The starting design was an 86-residue helical minibinder, modelled with its second, third and fourth helices against the strands and loops of a SnoaL-like domain-containing protein from Pseudovibrio. All structures and binding outcomes here were computed predictions, not laboratory measurements.

Target sequence: METAYTIANRINSFFQNLDEGQWKTAQESLFDPVYLEDALCGAEPACQTSPQLAMDRMKAFLTRFDASLHYISNIIVESQEQKACARLYSTRTYHKTGASPPGFLKIYGIYEMSLVNSGGQWQIDFLKFSERFREGSSALLDLEPDAE

Starting binder: GSSSEERELERLLEEIARRFRASARRQLPGASEEERRGIVDYFLDIVEFSDPKIRFIARLSDEDMEEAVRYHAAQYRKEQARKAAQ

Folding the sequences together gives this model.
């Protein structure tokens, strides 16, 4: 019972940390190894096996924008002992002030995730995003990431 | 249907297991049979719980499977060390 809440809270915190630029804290939510299947981040079936590499990719993507919001909902969690998976809806909203195209992009889809409890903490070891549709300007995806 | 999808996932998991075991034998020659079995069981236990992950792992190249062995062996050994310190 409390396990499902703890896992959902871990997932919510991960996305909130991403949107707030708390890269190190977000990275601590990732299991070593972690696998990312997300076309927006340029992640292919090729392995994203360390938290640092996964975080570098997500950071490079998100720093193209002034703001991001990962709106998540309809979280369904299944767990057994030290393993879990979750399925949830997401609206990924990105904004860039002053961009030549319209300054926003919203992408609607589904995350499918798995988690492992390691050392008493639930950590994400697999993230897959599947896009359903989008609105706004895909040209925002051509923006350059910020300098470090 | 559902029984057909279940059989496909089982087939994928069997192939993943075969590939992972073969790679572990090549990459971990200093590990005992018990440790190699532990690493394999650890990896498969994590993968089998998530259907989308099974499908993703099944598509890994041989090189990426080798990397998966190295990472999971390292993680398994950390878990074993943590348990021993308790």
């Amino acid at each position: 019972m409390e396990t499902a809440y703890t896992i959902a809270n871990r997932i919510n915190s991960f996305f909130q940390n991403l949107d707030e630029g708390q890269w190190k804290t977000a990275q601590e939510s990732l299991f070593d190894p972690v696998y990312l299947e997300d076309a927006l981040c340029g992640a292919e079936p090729a392995c994203q096996t360390s938290p640092q590499l996964a975080m570098d990719r997500m950071k490079a993507f998100l720093t193209r924008f002034d703001a991001s919001l990962h709106y998540i909902s309809n979280i369904i969690v299944e767990s057994q002992e030290q393993k879990a998976c979750a399925r949830l809806y997401s609206t990924r909203t990105y904004h860039k002030t002053g961009a030549s195209p319209p300054g926003f992009l919203k992408i609607y889809g589904i995350y499918e995730m798995s988690l492992v409890n390691s050392g008493g903490q639930w950590q994400i070891d697999f993230l897959k995003f599947s896009e359903r549709f989008r609105e706004g300007s895909s040209a925002l995806l051509d923006l350059e990431p910020d300098a470090e | 249907g559902s029984s057909s999808e279940e059989r496909e996932l089982e087939r994928l998991l069997e192939e993943i297991a075969r590939r992972f075991r073969a790679s572990a034998r090549r990459q971990l020659p200093g590990a005992s049979e018990e440790e190699r079995r532990g690493i394999v069981d650890y990896f498969l236990d994590i993968v089998e719980f998530s259907d989308p992950k099974i499908r993703f792992i099944a598509r890994l190249s041989d090189e990426d499977m080798e990397e998966a062995v190295r990472y999971h062996a390292a993680q398994y050994r950390k878990e074993q060390a943590r348990k021993a310190a308790q």

On helix 2, Asp45 formed a salt bridge with target Lys83, Ile46 touched target Val116, and Phe49 lay across the target strands around Ser79 and Ala84. Helix 3 covered target Tyr35 and Phe126 with Pro52, Lys53, Phe56 and Ile57, while Lys53 and Arg59 paired with target Asp125 and Glu37, respectively. Helix 4 set Tyr71, His72 and Gln75 along the target loop from Phe31 to Pro33, and its Glu79 and Arg82 reached another target loop at Ser118 and Gly119.

The first variant changed Asp45 to Gln, Pro52 to Lys and His72 to Trp, and was predicted to bind far worse than the starting design. It could not be placed reliably on the target. Losing the charge opposite target Lys83, lengthening the side chain beside target Phe126 or crowding target Pro33 and Tyr35 could each have contributed.

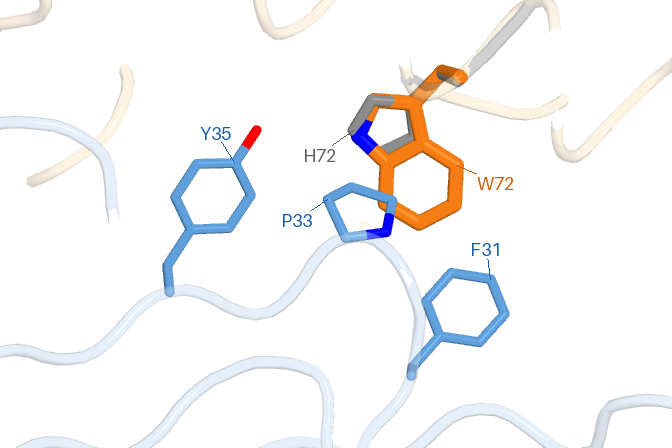
His72 to Trp, laid onto the earlier pose, with the old side chain gray, the new one orange, and target Phe31, Pro33 and Tyr35 blue. Throughout, dashed lines are the polar contacts of just the one model drawn; the description keeps to bonds found in a majority of the models.

With Pro52 to Ala, Val69 to Ala and Arg82 to Tyr, the binder's affinity was predicted to rise, and this became the best design so far. Ala52 kept proline's contacts with target Glu112 and Phe126, Tyr82 replaced arginine against target Gly119, and position 69 had no lasting contact either way. Binder Leu60 gained target Tyr35 and Glu79 bonded to the target's Gly119 backbone, while Tyr71 left target Asp32. An aromatic ring may lie well on exposed glycine, but no change could be credited individually.

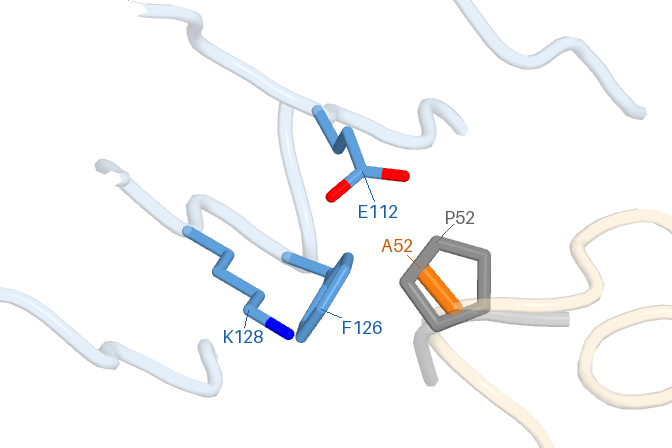
Pro52 to Ala, with target Glu112, Phe126 and Lys128.

When Ala68 to Leu was introduced into the best design so far, predicted binding weakened. On helix 4, alanine had only grazed target Tyr35 and Gln48. Leucine settled against Tyr35, but binder Lys53 and Leu60 lost their contacts with that ring. Despite gains elsewhere, including a hydrogen bond from Lys53 to target Ser114, the added bulk seemed to displace useful packing.

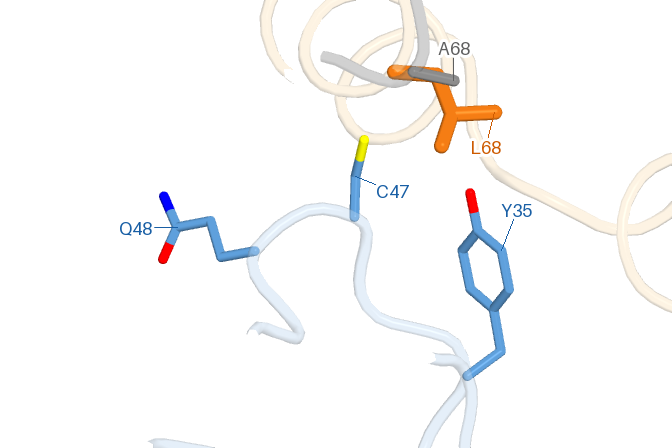
Ala68 to Leu, with target Tyr35, Cys47 and Gln48.

Against the best design so far, a variant combining Lys53 to His, His72 to Gln and Glu79 to Tyr was predicted to be far worse. No dependable binding arrangement emerged. Histidine, shorter than lysine and mostly neutral, would struggle to keep the salt bridge to target Asp125, although the other changes also put contacts with target Pro33, Tyr35 and Gly119 at risk.

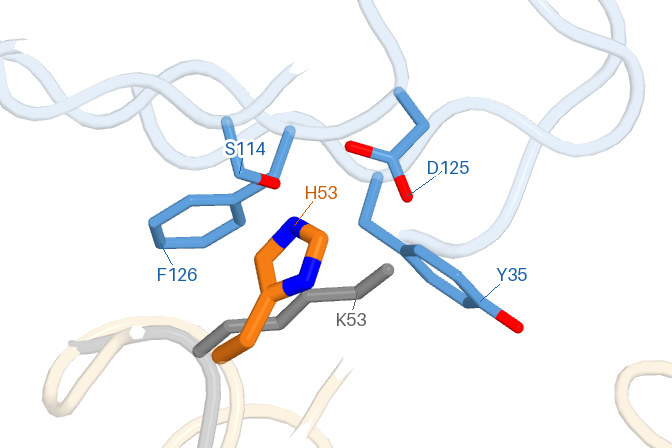
Lys53 to His, laid onto the earlier pose, with target Tyr35, Ser114, Asp125 and Phe126.

With the binder carrying His72 to Gln alone, affinity was predicted to fall. The histidine ring had rested on target Pro33 and Tyr35, whereas glutamine only brushed them, and binder Lys53 and Leu60 also came away from Tyr35. A flexible amide probably offered these two target rings a poorer packing surface.

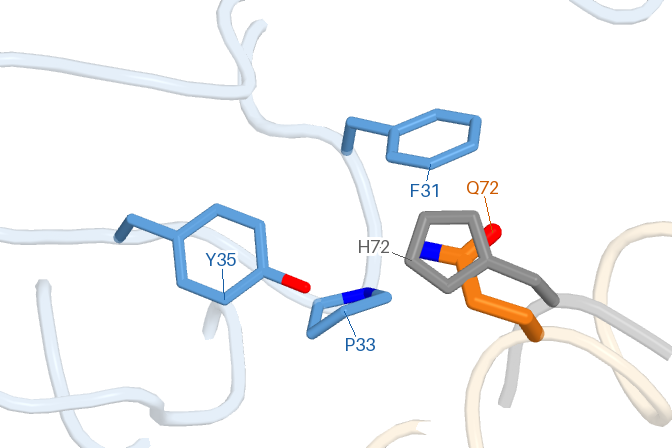
His72 to Gln, with target Phe31, Pro33 and Tyr35.

Introducing Glu48 to Leu, Gln75 to Ser and Tyr82 to Gln greatly weakened predicted binding. Position 48 had only a faint contact with target Lys83 to lose. Gln75, however, had lain against target Phe31 and hydrogen-bonded to the target's Asp32 backbone, and serine appeared too short for either job. Gln82 merely skimmed target Gly119, and binder Glu79 lost its bond there, so helix 4 loosened at both loops.

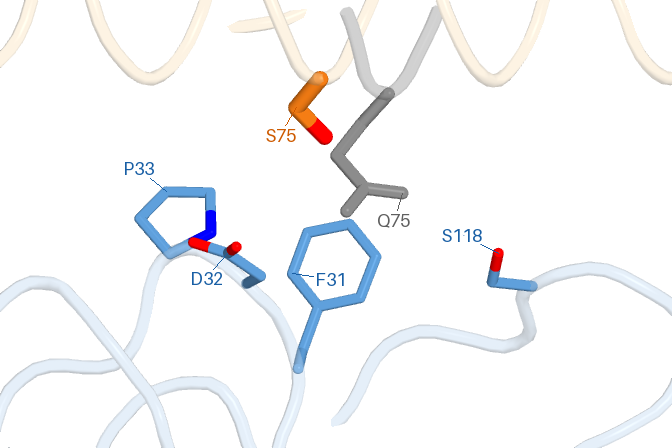
Gln75 to Ser, with target Phe31, Asp32, Pro33 and Ser118.

The variant with Ile57 to Tyr, Glu67 to Asp and Glu79 to Asp was predicted to be worse than the best design so far. Tyr57 gave up isoleucine's packing against target Tyr35, and the shorter Asp67 lost a hydrogen bond to target Gln48. Asp79 still bonded to the target's Gly119 backbone. The lost Tyr35 packing was a plausible cause, though it was not tested separately.

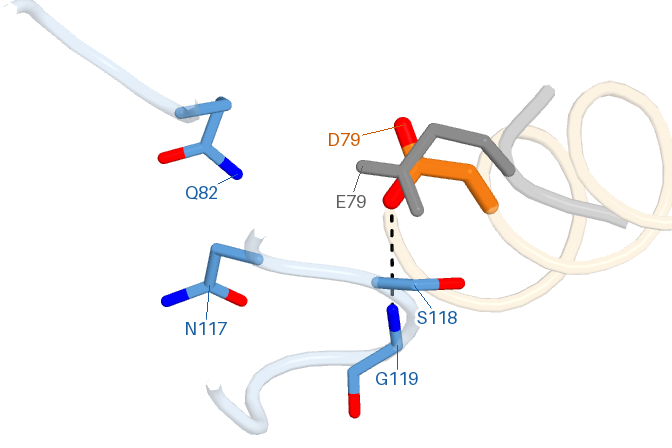
Glu79 to Asp, with target Gln82, Asn117, Ser118 and Gly119.

For a binder carrying only Tyr82 to Glu, affinity was expected to fall sharply. Glutamate hardly reached target Gly119, where the ring had rested. Binder Glu79 lost its hydrogen bond to that glycine, and Asp45 lost a backbone hydrogen bond to target Lys83. Glycines leave the flat peptide backbone exposed, which probably suited a broad ring better than another negative charge close to Glu79.

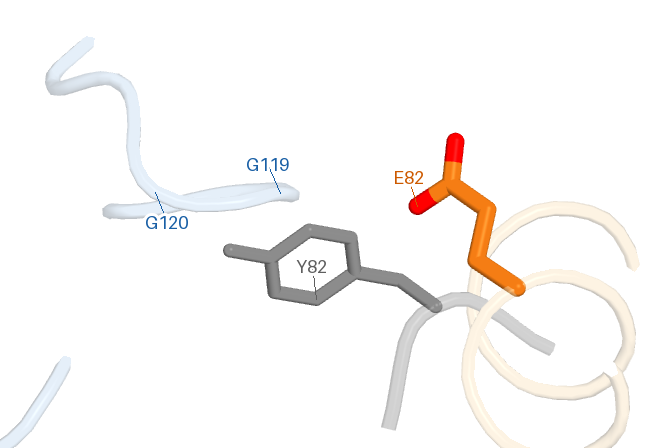
Tyr82 to Glu, with target Gly119 and Gly120.

When Phe56 to Met was introduced, predicted binding improved, and the change was carried forward. On helix 3, phenylalanine had touched target Tyr35, Glu37, Ala46, Cys47 and Phe126. Methionine kept Tyr35, Ala46 and Phe126, while binder Tyr42 gained contact with target Phe31. A flexible, nonpolar chain may have fitted between the target's aromatic residues more comfortably than a rigid ring, even while touching less of the surface.

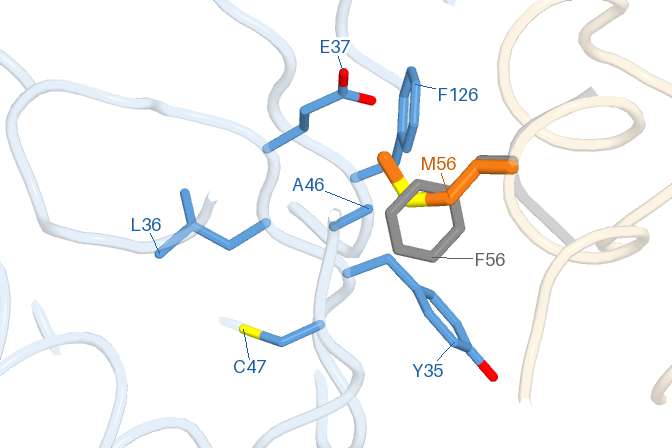
Phe56 to Met, with target Tyr35, Leu36, Glu37, Ala46, Cys47 and Phe126.

Compared with that new best design, Glu67 to Lys was predicted to be about equivalent, and it was not kept. Both side chains made only glancing contact with target Gln48, though binder Lys53 gained packing against target Asp125. Tolerance of a charge reversal suggested that this helix 4 position contributed little.

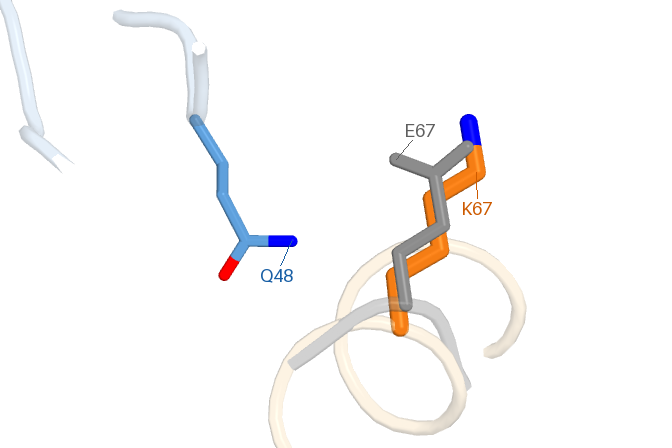
Glu67 to Lys, with target Gln48.

With His72 to Tyr in the binder, affinity was predicted to rise, and this variant became the best design so far. Tyrosine preserved histidine's contact with target Pro33 and added a hydrogen bond to target Tyr35. Binder Lys53 and Leu60 also gained packing against target Asp125 and Gln48, respectively. Taken with the glutamine result, this suggested that the site favored a ring against the proline, with a polar tip able to reach Tyr35.

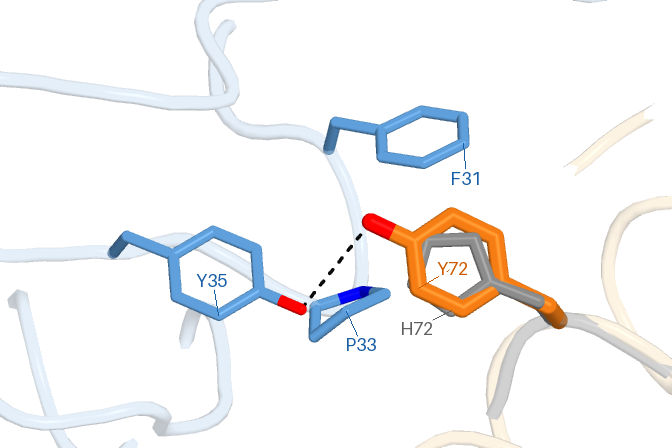
His72 to Tyr, with target Phe31, Pro33 and Tyr35.

When Tyr42 to Glu, Phe49 to Tyr and Glu79 to Lys were introduced together, predicted binding was greatly weakened. The binder's placement became uncertain, leaving no new contacts to interpret. Tyr42 had been only marginally in touch with target Phe31. An added hydroxyl might have disturbed Phe49's fit on the strands, and lysine could not accept a hydrogen bond from target Gly119 as glutamate could, but these possibilities were not separated.

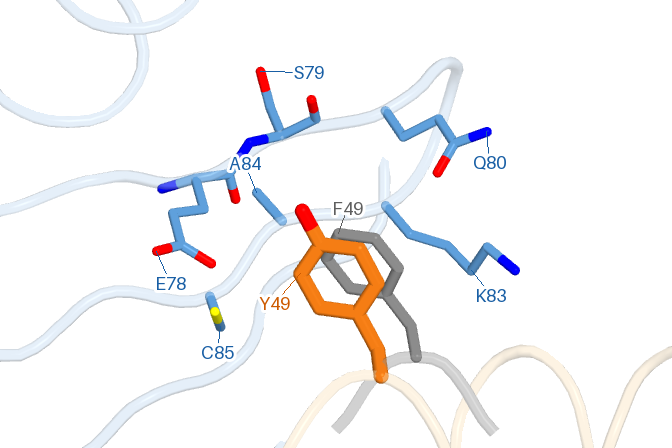
Phe49 to Tyr, with target Glu78, Ser79, Gln80, Lys83, Ala84 and Cys85.

Relative to the best design so far, the combination of Phe49 to Ile, Gln75 to Phe and Glu79 to Asn was computed to be far worse. Ile49 held target Lys83, Ala84 and Cys85 but no longer spanned to Ser79 and Gln80. Phe75 touched target Phe31 and Ser118 without glutamine's hydrogen bond to the Asp32 backbone, and Asn79 lost the bond to target Gly119. Reduced strand coverage and missing loop bonds probably outweighed a regained salt bridge from binder Arg59 to target Glu37.

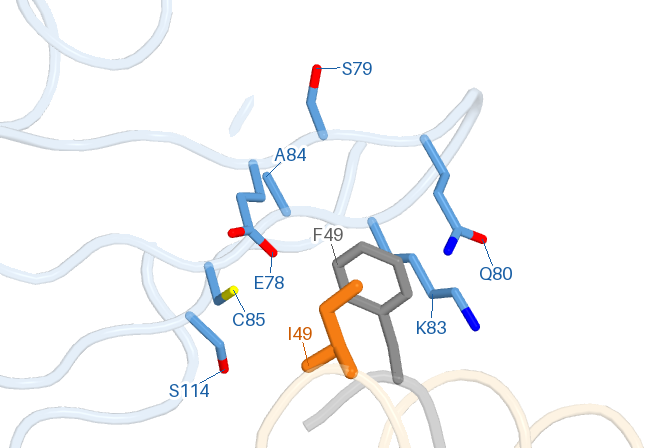
Phe49 to Ile, with target Glu78, Ser79, Gln80, Lys83, Ala84, Cys85 and Ser114.

For a binder carrying Lys53 to Thr, Leu60 to Asn and Asp64 to Leu, affinity was predicted to drop steeply. The modelled complex had no trustworthy pose. Lys53 had linked target Ser114, Asp125 and Phe126, which a short, neutral threonine was unlikely to do. Leu60, in a binder loop, had covered target Tyr35 and Gln48, and Asp64 had made a backbone hydrogen bond to that glutamine, so the loss could not be assigned to one change.

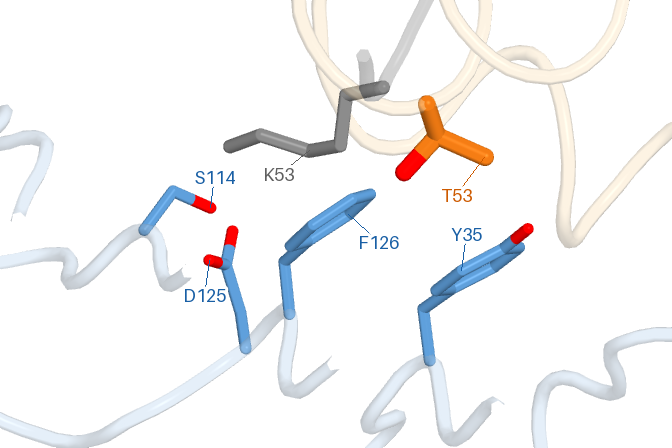
Lys53 to Thr, with target Tyr35, Ser114, Asp125 and Phe126.

When Phe49 to Asp was introduced alone, predicted binding was much weaker. Aspartate formed a salt bridge with target Lys83 but abandoned Ser79, Gln80, Ala84 and Cys85, and binder Tyr72 lost its hydrogen bond to target Tyr35. A surface charge pair was apparently a poor exchange for a large nonpolar ring lying across neighboring strands.

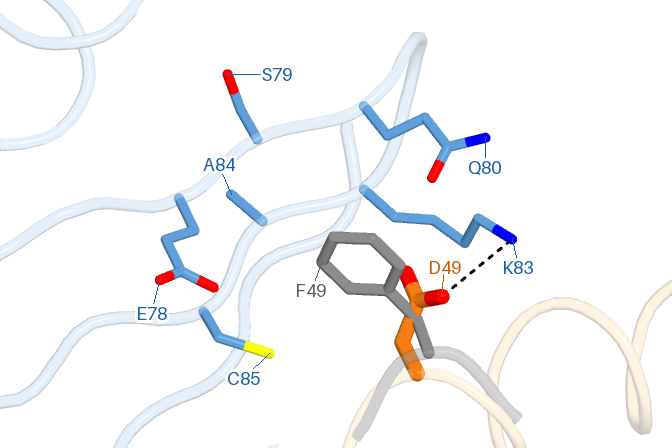
Phe49 to Asp, with target Glu78, Ser79, Gln80, Lys83, Ala84 and Cys85.

Glu67 to Val was predicted to be roughly equivalent to the best design so far, which stayed as it was. Valine, like glutamate, only grazed target Gln48, and no other contacts shifted. Acidic, basic and nonpolar side chains had now fared alike here, as would be expected at the rim of an interface.

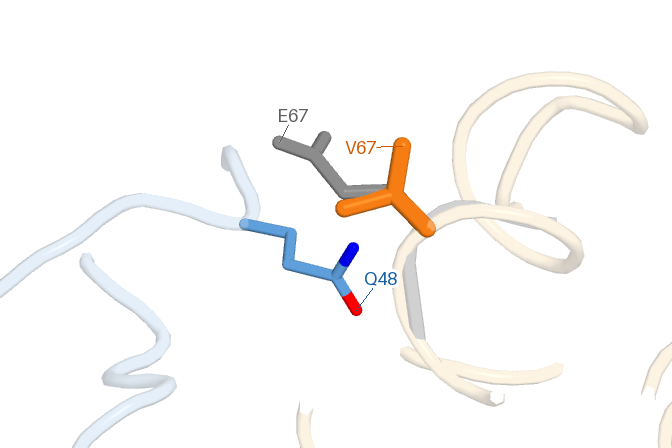
Glu67 to Val, with target Gln48.

With Met56 to Trp, Ala68 to His and Tyr72 to Ile, the binder's affinity was expected to fall a long way. Trp56 touched target Tyr35 and Gln48 but left Ala46 and Phe126, and Ile72 kept target Pro33 without the hydrogen bond to Tyr35. His68 gained packing and a hydrogen bond at target Gln48, yet binder Leu60 and Tyr71 lost that residue, and Ile57 lost Tyr35. The larger side chains may have crowded out their neighbors, though their share could not be separated from the loss of Tyr72.

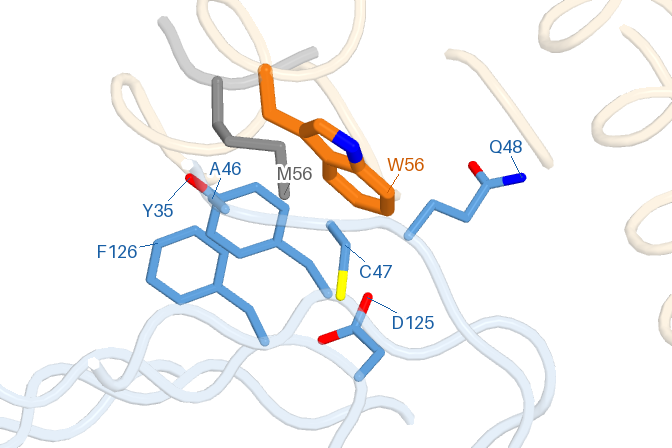
Met56 to Trp, with target Tyr35, Ala46, Cys47, Gln48, Asp125 and Phe126.

The best design overall carried Pro52 to Ala, Phe56 to Met, Val69 to Ala, His72 to Tyr and Arg82 to Tyr. It was predicted to bind far better than the starting design, with a confidently modelled interface.

Final binder: GSSSEERELERLLEEIARRFRASARRQLPGASEEERRGIVDYFLDIVEFSDAKIRMIARLSDEDMEEAARYYAAQYRKEQAYKAAQ

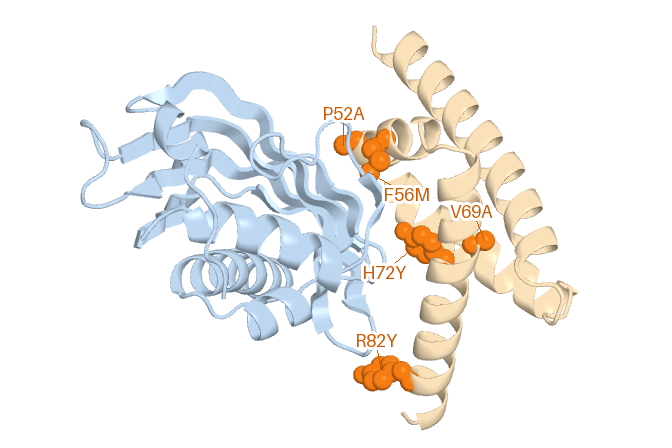
The whole final complex, with the target pale blue, the binder pale orange, and side chains that differ from the start as orange spheres.

The predictions favored a binder that covered the target's strands and held both neighboring loops. Single changes gave the clearest support for phenylalanine at binder position 49, across the strands around target Ser79 and Ala84, and for flexible, nonpolar methionine at 56, among target Tyr35, Ala46 and Phe126. They also supported tyrosine at 72, against target Pro33 and bonded to Tyr35, and tyrosine at 82, over target Gly119 and Gly120.

Combined changes suggested, less directly, keeping the salt bridges from binder Asp45 to target Lys83 and from binder Lys53 to target Asp125. The same held for nonpolar Ile57 and Leu60 around target Tyr35, and for Gln75 and an acidic residue at 79 as hydrogen-bond partners for the target's loop backbones. Binder position 67 tolerated varied chemistry. The predictions disfavored replacing the rings at 49 or 82 with acids, removing the ring at 72, and adding bulk at 68, where new contacts came with the loss of existing ones.